User: The target is a DUF7344 domain-containing protein from Haladaptatus.

Target sequence: MFGRLFGRQPVSSPIHLSRDELFNLCRVERRRHAITIMADVEDVIPMRTLVDEVTSREFGPDWTTNQRTTVYTTFYQQHVSILDDADVLSAPDGPSGSLYPEANAEPLAELLSFIETISD

Starting nanobody, numbered sequentially along the chain: QVQLVESGGGSVQPGESLRLSCQASGRSISNFFLAWYRQAPGKQRELVARIDPLGGATYGDSAWGRFTISRDNTRNTVYLQMTSLNVEDTAVYYCNGIDIDDDDSPEAVEYWGRGTQVTVSS

Reply: Every structure and binding effect here is a computer prediction, not a measurement.

User: What happens with R50M and P106F together?

Reply: The mutant comes out behind the starting design in the prediction. Originally, the binder's R50 in CDR2 grazes target Y76, and its P106 in CDR3 rests against target P46. The mutant has no reliable pose, and the two substitutions cannot be judged separately.

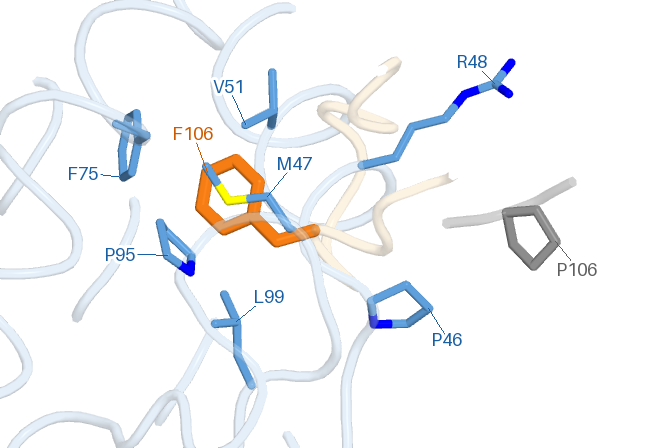
P106F overlaid on the earlier pose near target P46, R48 and F75, with the old side chain gray, the new one orange and target residues blue. Throughout, dashed lines are the polar contacts of just the one model drawn; the discussion ignores those that don't recur across predictions.

User: What about D52G?

Reply: It falls behind in the prediction. The binder's D52, in CDR2, lies against target T73 and hydrogen-bonds to Q77. Glycine has no side chain for either job, which may be why the complex cannot be modelled with confidence.

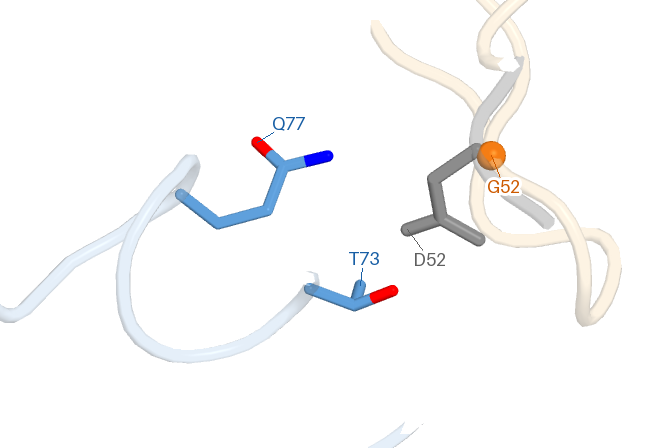
D52G overlaid on the earlier pose, with target T73 and Q77.

User: And P106G?

Reply: This also comes out behind in the prediction, with an uncertain pose. Proline both contacts target P46 and restricts the backbone, so glycine probably costs packing and loosens CDR3.

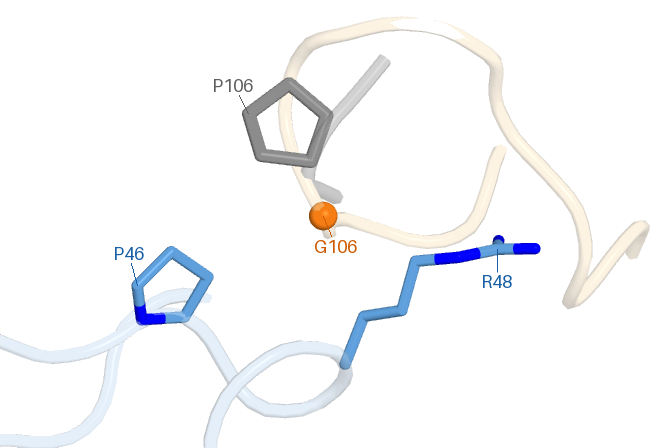
P106G with target P46 and R48.

User: How does F33N fare?

Reply: The prediction puts it behind. The binder's F33, in CDR1, sits against Y72, T73 and Y76 on a target helix. Small, polar asparagine seems a poor cover for that largely aromatic patch, and no dependable pose emerges.

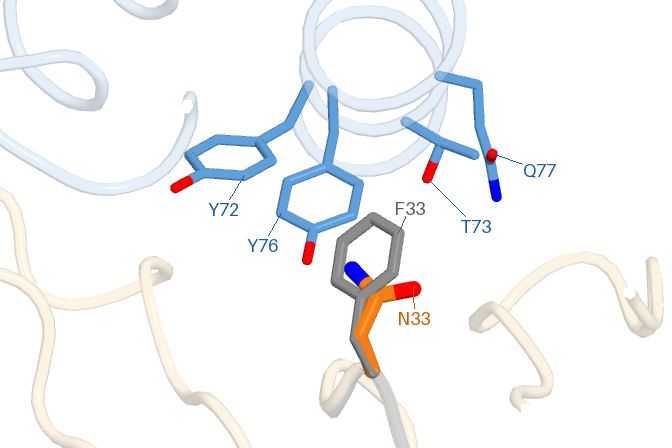
F33N overlaid on the earlier pose, with target Y72, T73, Y76 and Q77.

User: What does I98L do?

Reply: It comes out ahead in the prediction and becomes the running best. Isoleucine at this CDR3 position contacts target Y76, and leucine keeps that contact while also reaching target S96. The two are equally large and both hydrophobic, so branching farther from the backbone may simply fit better.

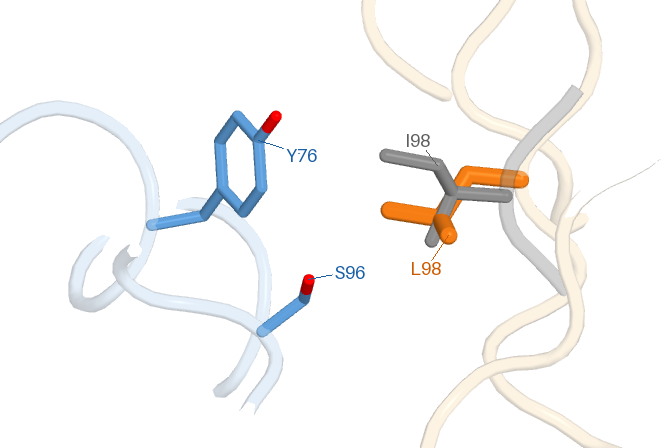
I98L with target Y76 and S96.

User: What if L54G is added?

Reply: That lands far behind the running best in the prediction. The binder's L54, in CDR2, leans on target T70 and T73, whose methyl groups suit a nonpolar partner. Glycine leaves the pose unresolved, suggesting that this packing helps anchor the loop.

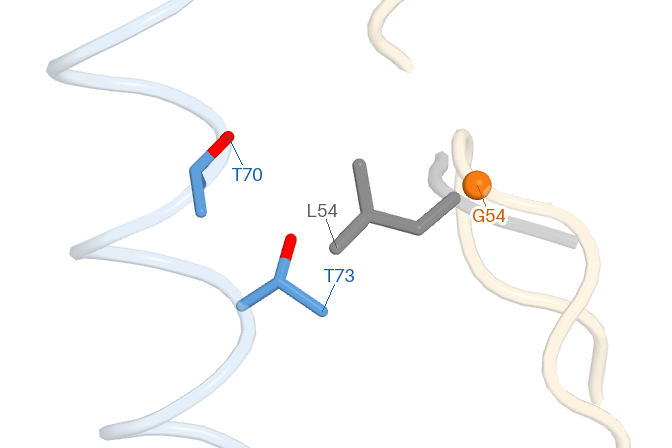
L54G overlaid on the earlier pose, with target T70 and T73.

User: How about I100V?

Reply: In the prediction it comes out behind. The binder's I100, in CDR3, nestles against target T69 and Y72. Valine is one carbon shorter and may fill that space less well, though the pose is too uncertain to show it.

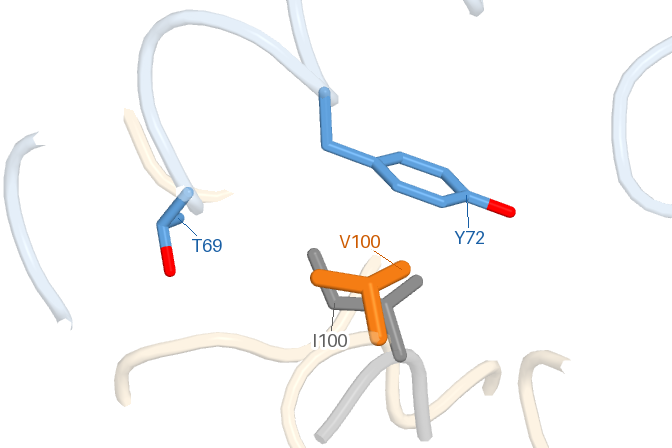
I100V with target T69 and Y72.

User: And F33Y?

Reply: It comes out far behind in the prediction, without a trustworthy pose. Tyrosine keeps the ring that meets target Y72, T73 and Y76 but adds a hydroxyl. There may be no room or hydrogen-bond partner for that group.

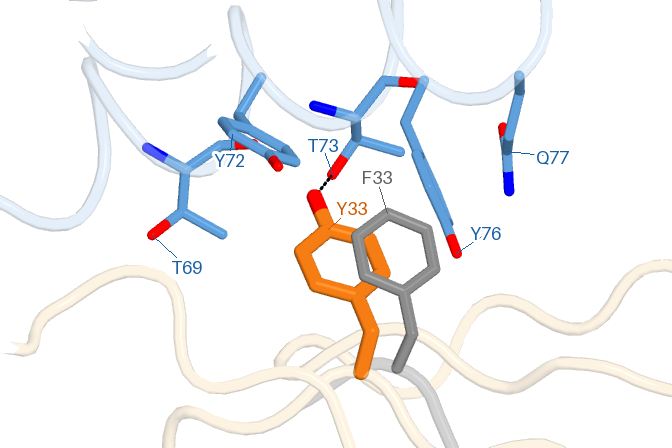
F33Y with target T69, Y72, T73, Y76 and Q77.

User: What is the effect of T58E?

Reply: The mutant trails the running best in the prediction. The binder's T58, in CDR2, only brushes target Q77, and glutamate makes no lasting contact. Elsewhere, binder E107 gains packing against target G97. These small shifts do not explain the result.

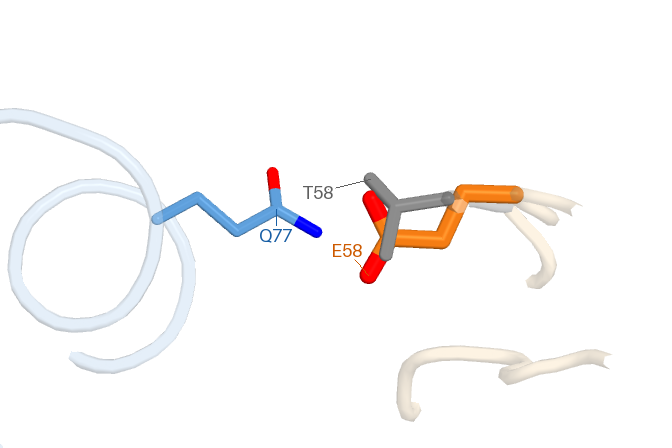
T58E with target Q77.

User: What about I100N?

Reply: The prediction places it far behind, and no reliable pose is found. Asparagine puts a polar amide where isoleucine meets target T69 and Y72. It fares worse than valine, which suggests that nonpolar character matters here as well as size.

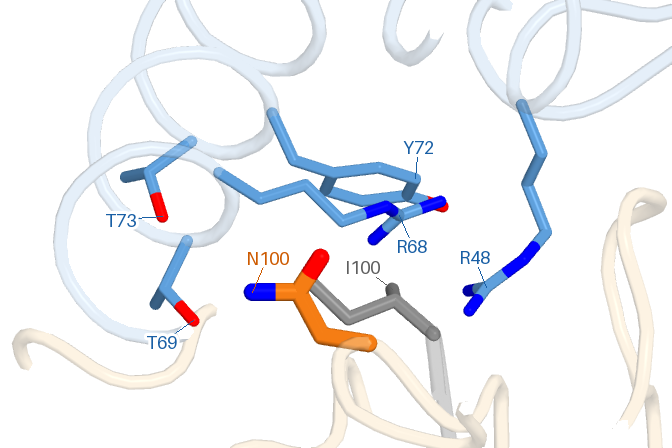
I100N with target R48, R68, T69, Y72 and T73.

User: How does E107Y do?

Reply: It comes out ahead in the prediction and joins I98L in the running best. The binder's E107, in CDR3, contacts target P46 and hydrogen-bonds to target S98 in the starting design, but in the I98L background it merely skims S98. Tyrosine lies against the target's loop residues P46, G97 and S98 and hydrogen-bonds to S98. Its broad ring plausibly outweighs the salt bridge lost between binder D103 and target R48.

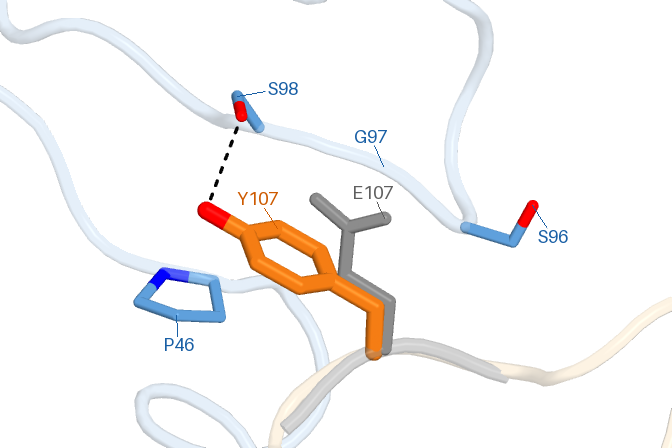
E107Y with target P46, S96, G97 and S98.

User: What does F33N do in this background?

Reply: Here it comes out far behind in the prediction, again with no dependable pose. Y107 apparently cannot make up for removing the binder's ring from target Y72, T73 and Y76.

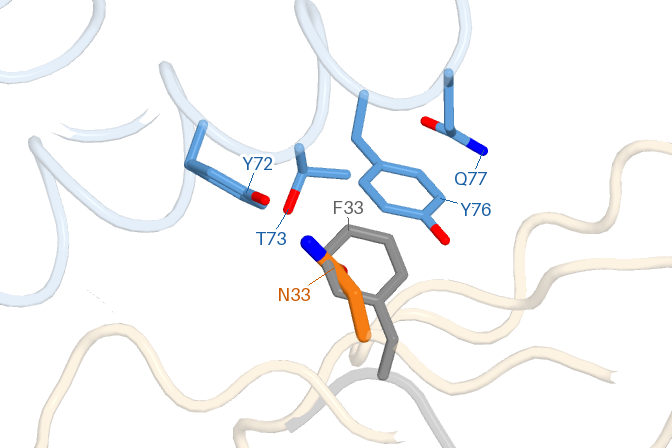
F33N with target Y72, T73, Y76 and Q77.

User: And D52T?

Reply: This mutant ends up far behind in the prediction, and its placement is uncertain. Threonine can hydrogen-bond, but it is neutral and branches next to the backbone. It probably cannot reproduce how aspartate sits on target T73 while reaching Q77.

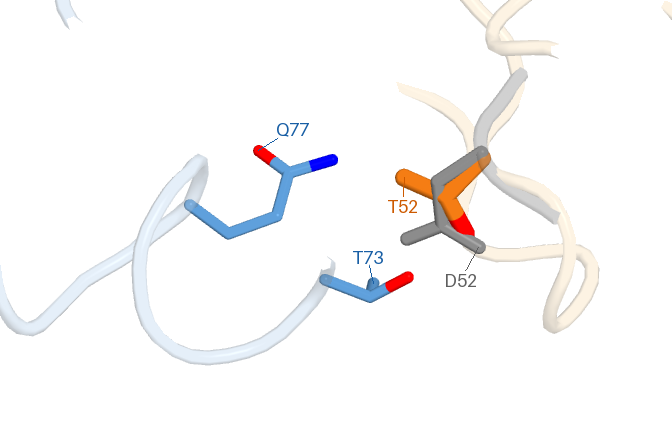
D52T overlaid on the earlier pose, with target T73 and Q77.

User: What happens with F33M?

Reply: It finishes far behind in the prediction. Methionine keeps target Y76 but gives up Y72 and T73. Binder N31 also loses its hydrogen bond to target T69, and binder L54 comes off target T70 and T73, although binder I100 gains a backbone hydrogen bond to target R68. Phenylalanine's flat, rigid ring seems to support neighbouring contacts in a way a flexible chain does not.

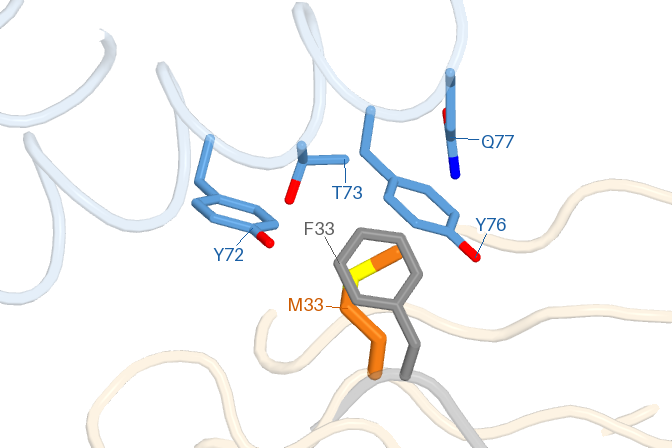
F33M with target Y72, T73, Y76 and Q77.

User: How about R50K?

Reply: The prediction puts it ahead, so K50 is carried forward with L98 and Y107. Arginine makes only glancing contact with target Y76, and lysine has no persistent contact, while binder N31 gains packing against target T69. The slimmer side chain may let CDR1 settle, but the contacts give no clear reason.

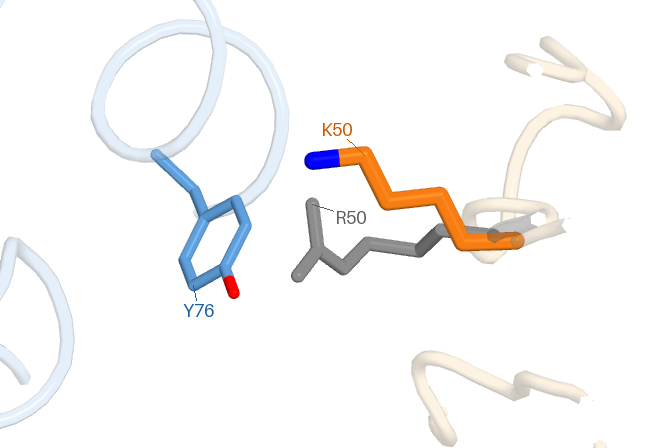
R50K with target Y76.

User: What do I100W and D102Q do together?

Reply: The pair comes out ahead in the prediction, and both enter the running best. Tryptophan keeps isoleucine's contacts with target T69 and Y72 and extends to R48 and R68, as suits a large ring that can lie along arginine side chains. Binder Q102 keeps aspartate's backbone hydrogen bond to target R48. Binder D101 gains a salt bridge to R48, while binder N31 loses its packing on target T69. Tryptophan's wider reach is a plausible cause, but neither substitution is tested alone.

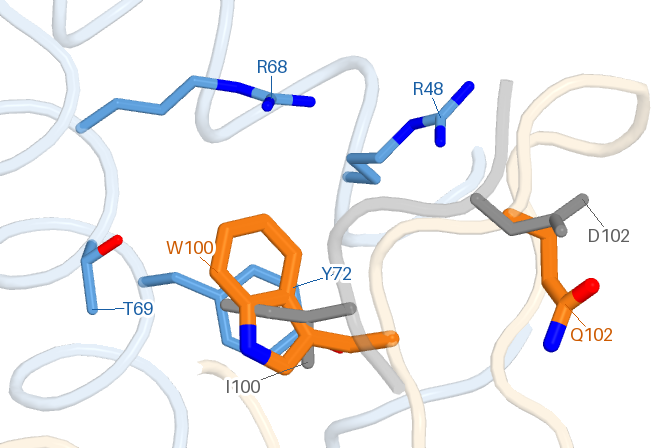
I100W and D102Q with target R48, R68, T69 and Y72.

User: And F33Y with D52Q?

Reply: Together they come out far behind in the prediction, with no credible pose. The substitutions affect the binder's packing on target Y72, T73 and Y76 and its hydrogen bond to Q77. F33Y alone is already far behind in an earlier background, so this says little about glutamine.

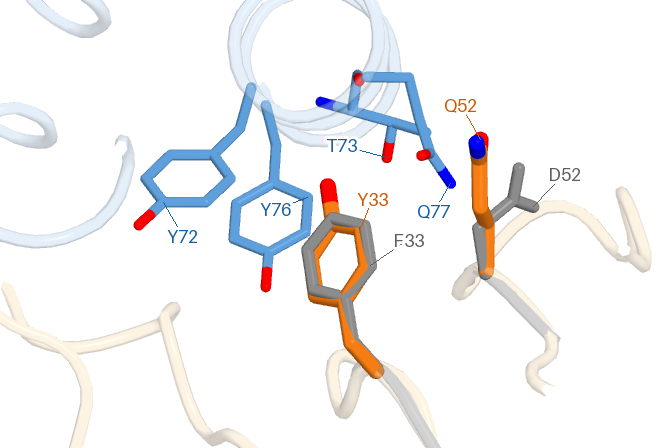
F33Y and D52Q overlaid on the earlier pose, with target Y72, T73, Y76 and Q77.

User: What about S105A?

Reply: It comes out behind in the prediction. The binder's S105, in CDR3, makes a backbone hydrogen bond with target R48, whereas alanine hardly meets that residue. Serine's hydroxyl may help hold the loop in the shape this bond needs.

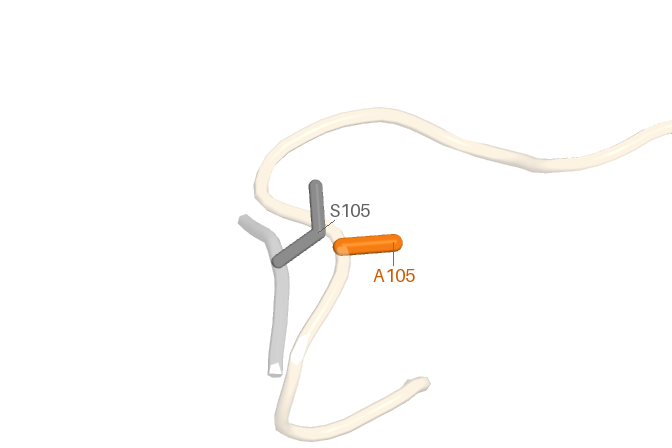
Close-up of S105A, with no target residue near enough to be drawn.

User: Which design is best overall, and what does this target want?

Reply: The best carries R50K, I98L, I100W, D102Q and E107Y. It comes out far ahead of the start in the prediction, with a confidently modelled interface.

Final sequence: QVQLVESGGGSVQPGESLRLSCQASGRSISNFFLAWYRQAPGKQRELVAKIDPLGGATYGDSAWGRFTISRDNTRNTVYLQMTSLNVEDTAVYYCNGLDWDQDDSPYAVEYWGRGTQVTVSS

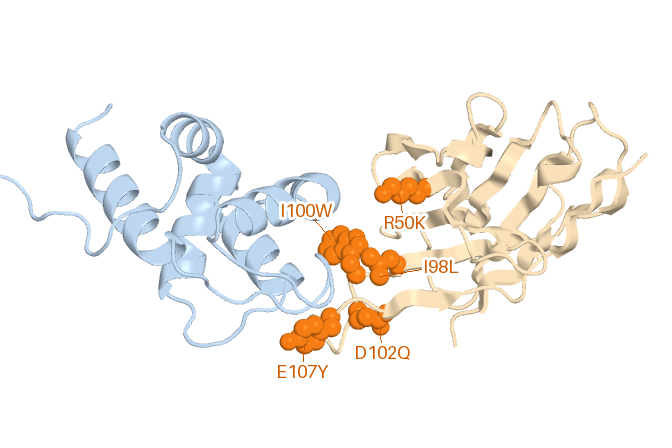
The whole final complex, with the target pale blue, the binder pale orange and the side chains that differ from the start as orange spheres.

On the target's helical face from T69 to Q77, the predictions favor keeping the binder's F33 against Y72, T73 and Y76, its L54 against T70 and T73, and its D52 hydrogen-bonded to Q77. Binder N31 and P53 also meet target T69, though neither is varied. Lysine is preferred to arginine at binder position 50, for unclear reasons.

In CDR3, they favor leucine at 98 against target Y76 and a large hydrophobic side chain at 100, with tryptophan, alongside Q102, spanning target R48, R68, T69 and Y72. Binder D101 pairs with both arginines, S105 holds a backbone bond to R48, and P106 and Y107 cover target P46, with the tyrosine extending over G97 and S98.

In the binder, the predictions argue against asparagine, tyrosine or methionine at 33, glycine or threonine at 52, glycine at 54 or 106, glutamate at 58, a smaller or polar side chain at 100, and alanine at 105.